Student: An arginine juts from a helix of the target, a ferritin-like domain protein from Rhodobacterales, amid methionines, leucines and a tyrosine. How does our 83-residue minibinder meet this site?

Target: MTVVNLDSDDLSILYDHALRDTMLTASYAMRFYLHAAQNASGDPLRSMMLSSVDRSRAEIDKMACVVQRLNNAPFHRDSLQDHSARDWVSLIDPKIATLRVRDLSIIISATTICKYLDARYTAMIEISERMNSEFRLDDMHNSRNVIRSCEADLRSLQETL

Starting binder: MTEEQKERFREILRNLRSVARRYREDPASVSKVEAFDAAFDLFDFLFRSDDEEDLKKVVSEEMSEEEFKELLDDMRFFFFKHV

Here is the predicted structure of the unmutated complex.
């Protein structure tokens, strides 16, 4: 192990911050998927975006339950991240006239989001392992696997355009 | 909170309240995207804010405590159930 063990209280604080950050990230992704579904022209892409909305909602709901159980803290979350990097709705460009190219643009953006979410779940898993905690570890691995599957599906769809 | 942040919060509160009222009167008048965006804006603002006292003060100027609880229920509905 190349990382010096942190105090268990410090690791728990880091876990709480990472969980809240992941929940927020999933919320920005959900917003993107909803707008993308509205702008998609191809039925397979639209269906995939709507399915991603449903998945994100379920995932956010699970994390919100965990945050509530951990939350005895006030509203002290303001400096955890810059949300401007996750305003992915701005990547949807309705001015692209060629519908196939517009769908391709959505797929490329959705793929970037999958990679970002993969990184967030990977961070959560890393922190949990350093805490020697099995709490929700299987759930986080499953969530990351679903994201990786979604990325593969996006790549397959991209190849048809 | 700066005065610009407080005014943004007032705008968010008023918009969600307006969207919720329209939805209750005619659900077809509010698209899923509009309802979600209104709910998301409140969720994001509350999630990122660290000034509970300023938040409470602004809310008390805009609506009753019971009205705010109803608005939070509307936020959760649009965010989790309606989409």
């Amino acid at each position: 192990m190349t990382v010096v063990n942190l105090d268990s209280d410090d690791l728990s604080i880091l876990y709480d911050h990472a969980l809240r950050d992941t929940m927020l990230t999933a919320s920005y992704a959900m917003r993107f998927y909803l707008h993308a579904a509205q702008n998609a022209s191809g039925d397979p892409l639209r269906s995939m975006m709507l399915s991603s909305v449903d998945r994100s909602r379920a995932e956010i709901d699970k994390m919100a339950c965990v945050v509530q159980r951990l939350n005895n803290a006030p509203f002290h979350r303001d400096s955890l991240q810059d949300h401007s990097a996750r305003d992915w709705v701005s990547l949807i460009d309705p001015k692209i006239a060629t519908l196939r190219v517009r769908d391709l643009s959505i797929i490329i953006s959705a793929t970037t989001i999958c990679k970002y979410l993969d990184a967030r779940y990977t961070a959560m898993i890393e922190i949990s392992e350093r805490m020697n905690s099995e709490f929700r570890l299987d759930d986080m691995h499953n969530s990351r696997n679903v994201i990786r599957s979604c990325e593969a599906d996006l790549r397959s769809l991209q190849e048809t355009l | 909170m700066t005065e610009e942040q407080k005014e943004r919060f007032r705008e968010i509160l008023r918009n969600l309240r307006s969207v919720a009222r329209r939805y209750r009167e005619d659900p077809a008048s509010v698209s899923k995207v509009e309802a979600f965006d209104a709910a998301f804006d409140l969720f994001d603002f509350l999630f990122r804010s660290d000034d509970e006292e300023d938040l409470k003060k602004v809310v008390s100027e805009e609506m009753s405590e019971e009205e705010f609880k109803e608005l939070l229920d509307d936020m959760r509905f649009f965010f989790f159930k309606h989409v």

Tutor: That arginine, the target's R31, pairs with D37 on the binder's second helix, which also lays F36, F40, F43 and F47 along the target. All structures and binding effects here, however plausible, are computed rather than measured.

Student: The binder's F40 rests against target S27, Y28 and R31. What does F40H do?

Tutor: The modelled interaction gets stronger, making this the best design so far. Histidine keeps those neighbors and adds a hydrogen bond to S27, so a polar ring probably suits this partly polar spot.

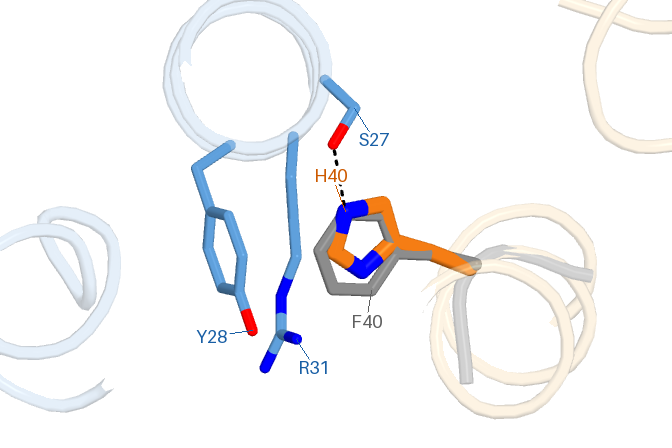
F40H, with the old side chain gray, the new one orange, and target S27, Y28 and R31 blue. Here and below, any dashes link polar atoms that lie close in one sampled model; the text goes by what most predictions agree on, which may be fewer bonds.

Student: Binder R48 touches target L24 and H83, bonds to Q81's backbone and sits near the like-charged R86. What about R48A?

Tutor: It is computed to be unfavorable. Alanine only grazes target R77, and the lost contacts seem to outweigh any relief from repulsion.

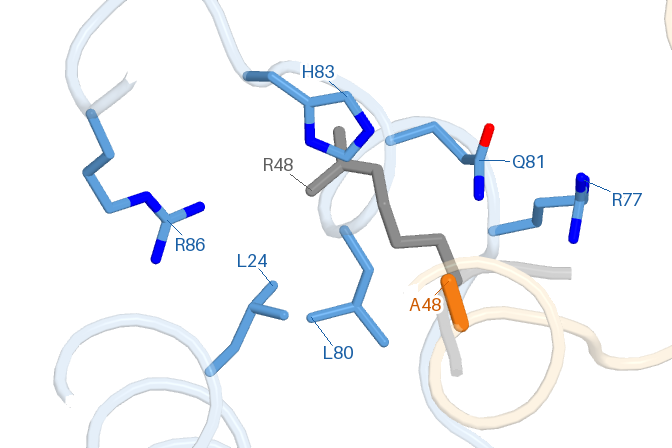
R48A beside target L24, R77, Q81, H83 and R86.

Student: And H40E, replacing the ring that bonds to target S27 beside R31?

Tutor: The modelled interaction gets much weaker. No reliable bound arrangement emerges, so there are no contacts to explain why.

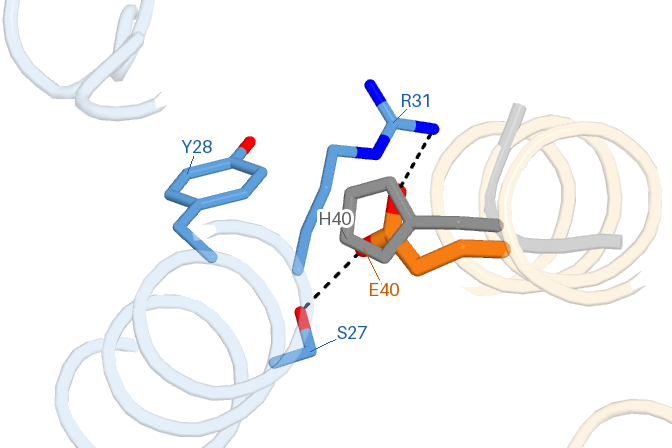
H40E with target S27, Y28 and R31.

Student: What if R48, lying against target L24 and H83, takes the mutation R48L?

Tutor: That is computed to be strongly unfavorable. Leucine meets target L24 and R77 but cannot bond to Q81. Why it fares worse than alanine is unclear.

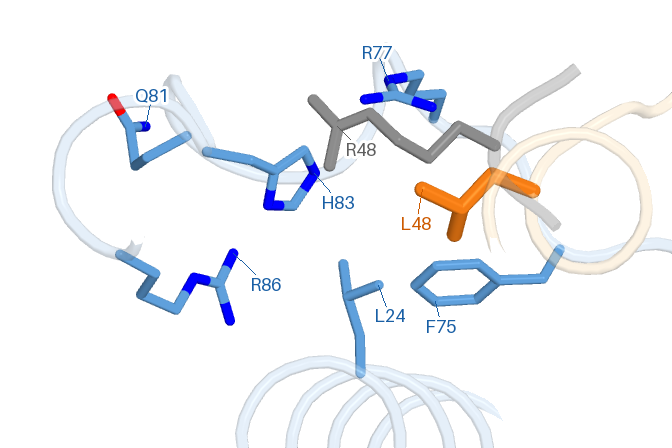
R48L near target L24, R77, Q81 and H83.

Student: On the binder's fourth helix, F79 leans on target I60. How does F79K fare?

Tutor: The modelled interaction weakens. Lysine trades that contact for a hydrogen bond to target S27, and binder D41 loses its salt bridge to target R31. Nonpolar packing is probably worth more here.

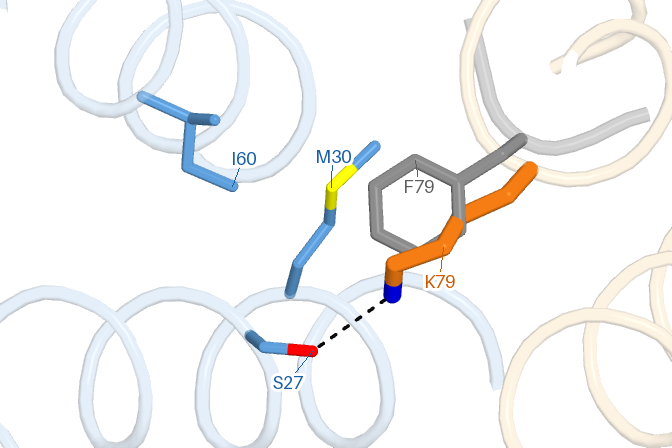
F79K with target S27, M30 and I60.

Student: Binder F47 nestles among target R20, M23 and L24. What happens with F47Y?

Tutor: The mutation is computed to be unfavorable. Tyrosine keeps those neighbors and bonds to R20's backbone, but contacts elsewhere disappear, including binder R48's hydrogen bond. Accommodating the hydroxyl may shift the binder.

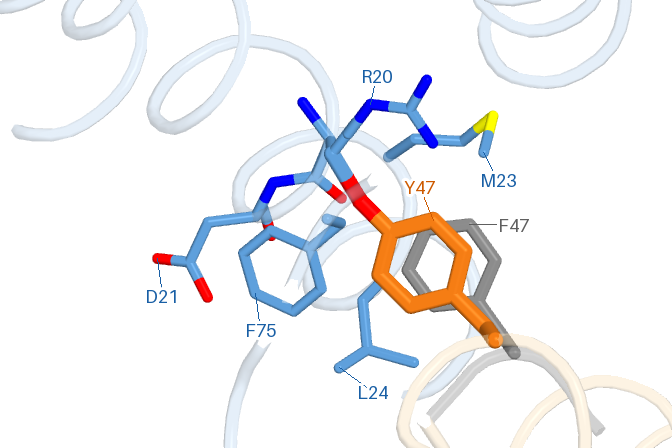
F47Y among target R20, M23 and L24.

Student: How about R48W, where arginine reaches target L24, Q81 and H83?

Tutor: The modelled interaction gets weaker. Tryptophan still touches L24 and H83 but misses the Q81 bond, as alanine and leucine do, suggesting that polar contact matters.

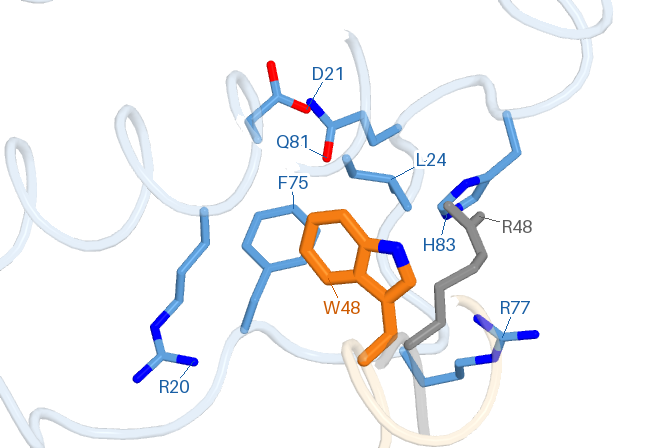
R48W beside target L24, Q81 and H83.

Student: Binder D37 forms a salt bridge with target R31 and a hydrogen bond with H35. What does D37N do?

Tutor: It is computed to be very unfavorable. Asparagine retains the H35 bond but loses the salt bridge. Its shape is similar, so the missing charge is the likely cause.

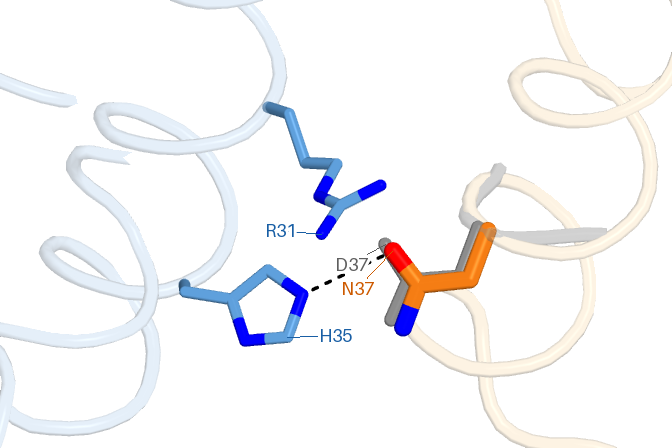
D37N with target R31 and H35.

Student: Binder F43 lies over target M23 and S27. And F43W?

Tutor: The modelled interaction strengthens, and W43 joins H40 in the best design so far. The larger ring also reaches target L24, plausibly burying more nonpolar surface, while binder H40 gains a hydrogen bond to target R31.

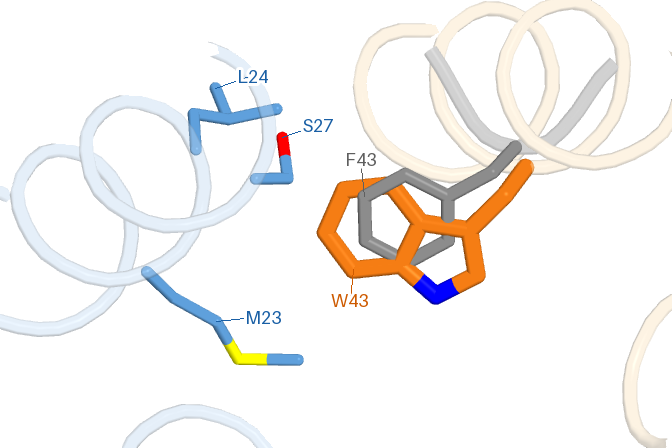
F43W against target M23, L24 and S27.

Student: What about F47L, at the ring touching target R20, M23 and L24?

Tutor: The modelled interaction becomes far weaker. Leucine keeps M23 and L24 but misses R20, and binder H40 loses touch with target R31. The ring's reach appears important.

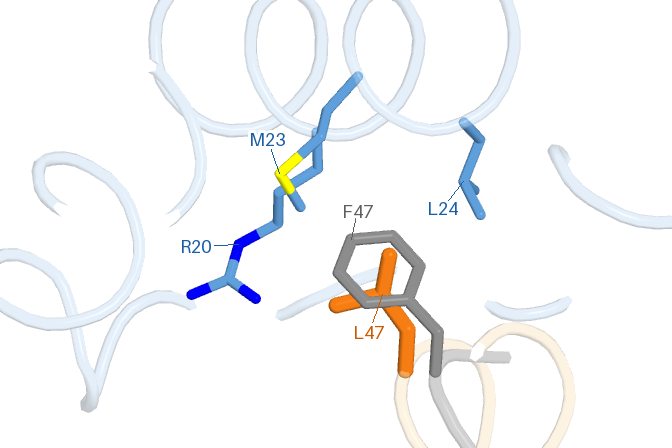
F47L with target R20, M23 and L24.

Student: Binder F36 contacts target M30, R31 and L34, while H40 bonds to target S27 and R31. How does F36M/H40Y fare?

Tutor: The pair is computed to be strongly unfavorable. The binder cannot be placed with confidence, and this design alone cannot apportion blame.

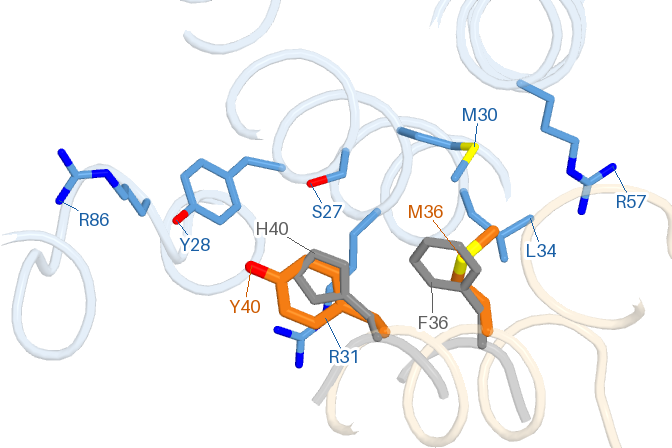
F36M/H40Y near target S27, Y28, M30, R31 and L34.

Student: With W43 present, binder R48 touches target L24 and bonds to H83. What does R48A do now?

Tutor: Again the modelled interaction gets weaker. Alanine merely brushes target S79, L80 and H83, apparently too little to replace arginine's contacts.

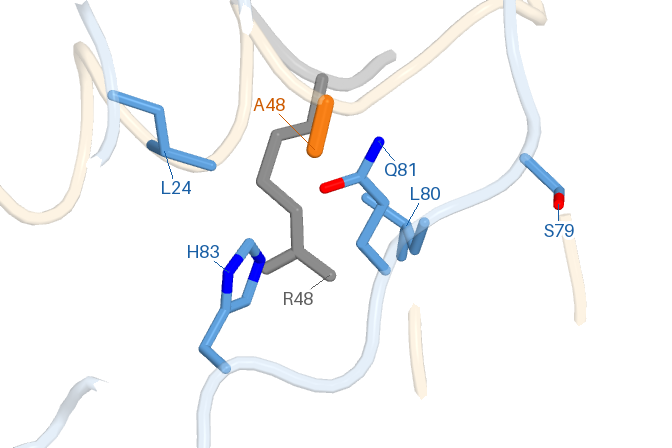
R48A beside target L24, S79, L80 and H83.

Student: And F36W, where phenylalanine sits against target M30, R31 and L34?

Tutor: That is computed to be unfavorable. Tryptophan finds no new partners, and binder V33 slips off target Q38, so the extra bulk may nudge the helix.

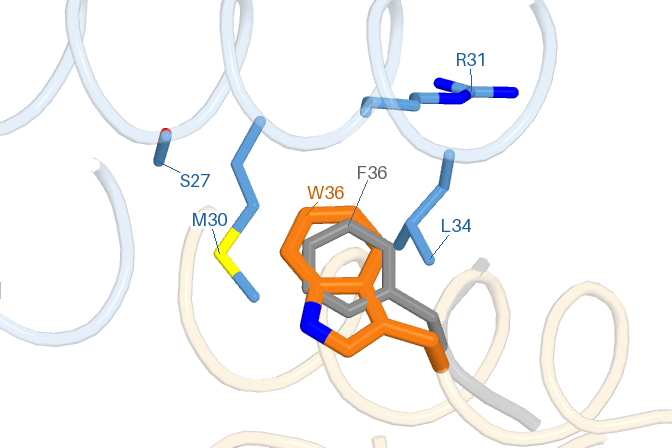
F36W among target M30, R31 and L34.

Student: What about H40Y alone, replacing the histidine bonded to target S27 and R31?

Tutor: The modelled interaction gets much weaker. Tyrosine lies against target S27, Y28 and R31 without either hydrogen bond, and binder D41 loses its salt bridge to R31. It is probably too long for this polar network.

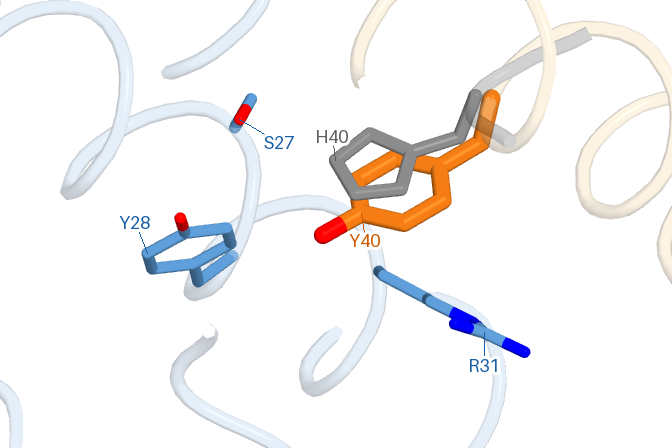
H40Y with target S27, Y28 and R31.

Student: Binder D44 bonds to target Y28, and R48 contacts target L24 and H83. What does D44E/R48A do?

Tutor: It is computed to be favorable and becomes the best design so far. E44 keeps the Y28 bond and adds a salt bridge to target R86. Binder A48, M1 and Q5 meet target R77, although D37 loses its bridge to target R31. Since R48A alone hurts the prediction, glutamate's longer reach likely makes the difference, but whether it needs A48 is unknown.

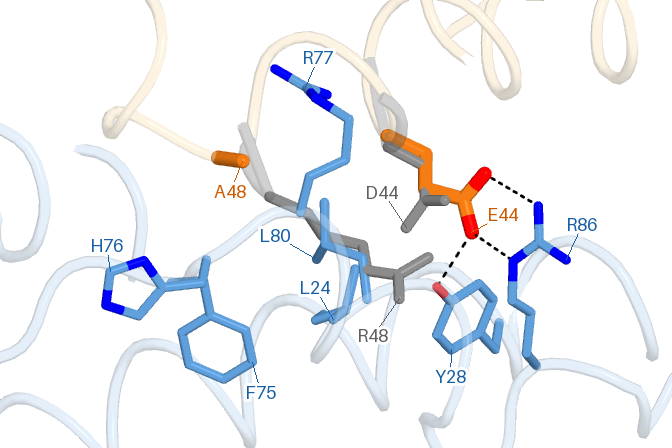
D44E/R48A near target L24, Y28, R77 and R86.

Student: In a binder loop, D50 hydrogen-bonds to target H76. How about D50P?

Tutor: The modelled interaction weakens sharply. Proline touches H76 without the bond, and binder M1 and Q5 lose their contacts, perhaps because its rigid ring reshapes the loop.

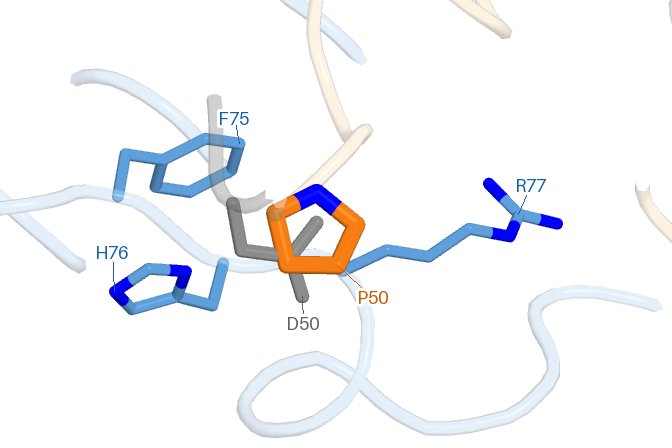
D50P beside target F75, H76 and R77.

Student: And F36H, at the ring facing target M30, R31 and L34?

Tutor: It is computed to be highly unfavorable. Histidine has the same neighbors, but its polarity probably suits M30 and L34 poorly. Binder E44 also loses its bridge to target R86.

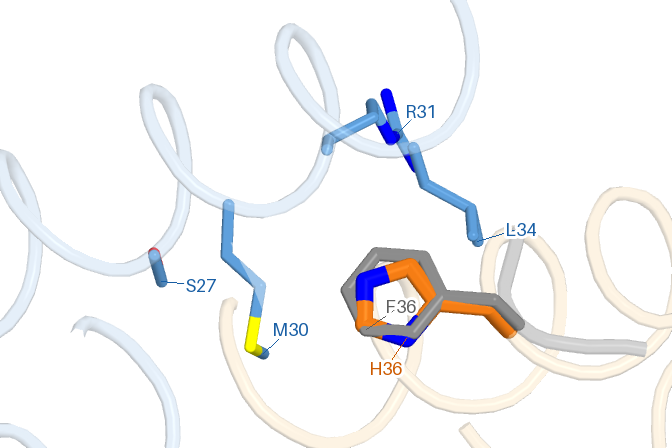
F36H with target M30, R31 and L34.

Student: Which design comes out best overall?

Tutor: F40H/F43W/D44E/R48A, whose modelled interaction is much stronger than the starting binder's, with a confidently predicted interface.

Its sequence: MTEEQKERFREILRNLRSVARRYREDPASVSKVEAFDAAHDLWEFLFASDDEEDLKKVVSEEMSEEEFKELLDDMRFFFFKHV

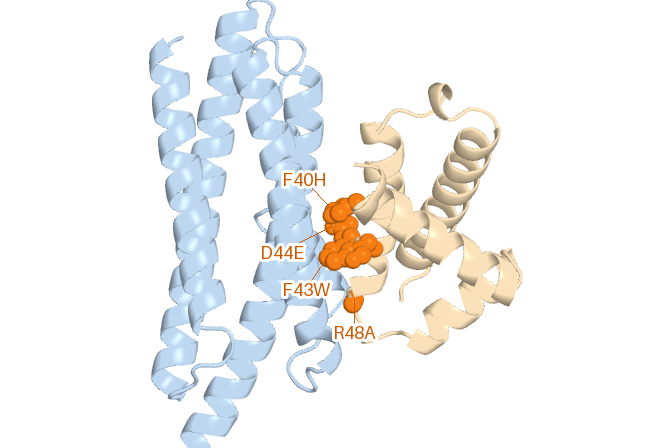
The whole complex, with the target pale blue, the binder pale orange and the F40H/F43W/D44E/R48A side chains as orange spheres.

Student: So what does this target want from a binder?

Tutor: The predictions favor a helix of rings matched to their surroundings: phenylalanine at binder position 36 against target M30 and L34, histidine at 40 bonding to target S27, and tryptophan at 43 with phenylalanine at 47 over target M23 and L24. Binder F79 and F80 cover target I60 alongside.

Around that core they favor acidic side chains, with binder D37, D41, E44 and D50 facing target H35, R31, R86 and H76 respectively. They disfavor enlarging or polarizing the ring at 36, tyrosine or glutamate at 40, tyrosine or leucine at 47, neutralizing 37, proline at 50 and lysine at 79. Among these designs, giving up binder R48 is favored only when alanine comes together with E44.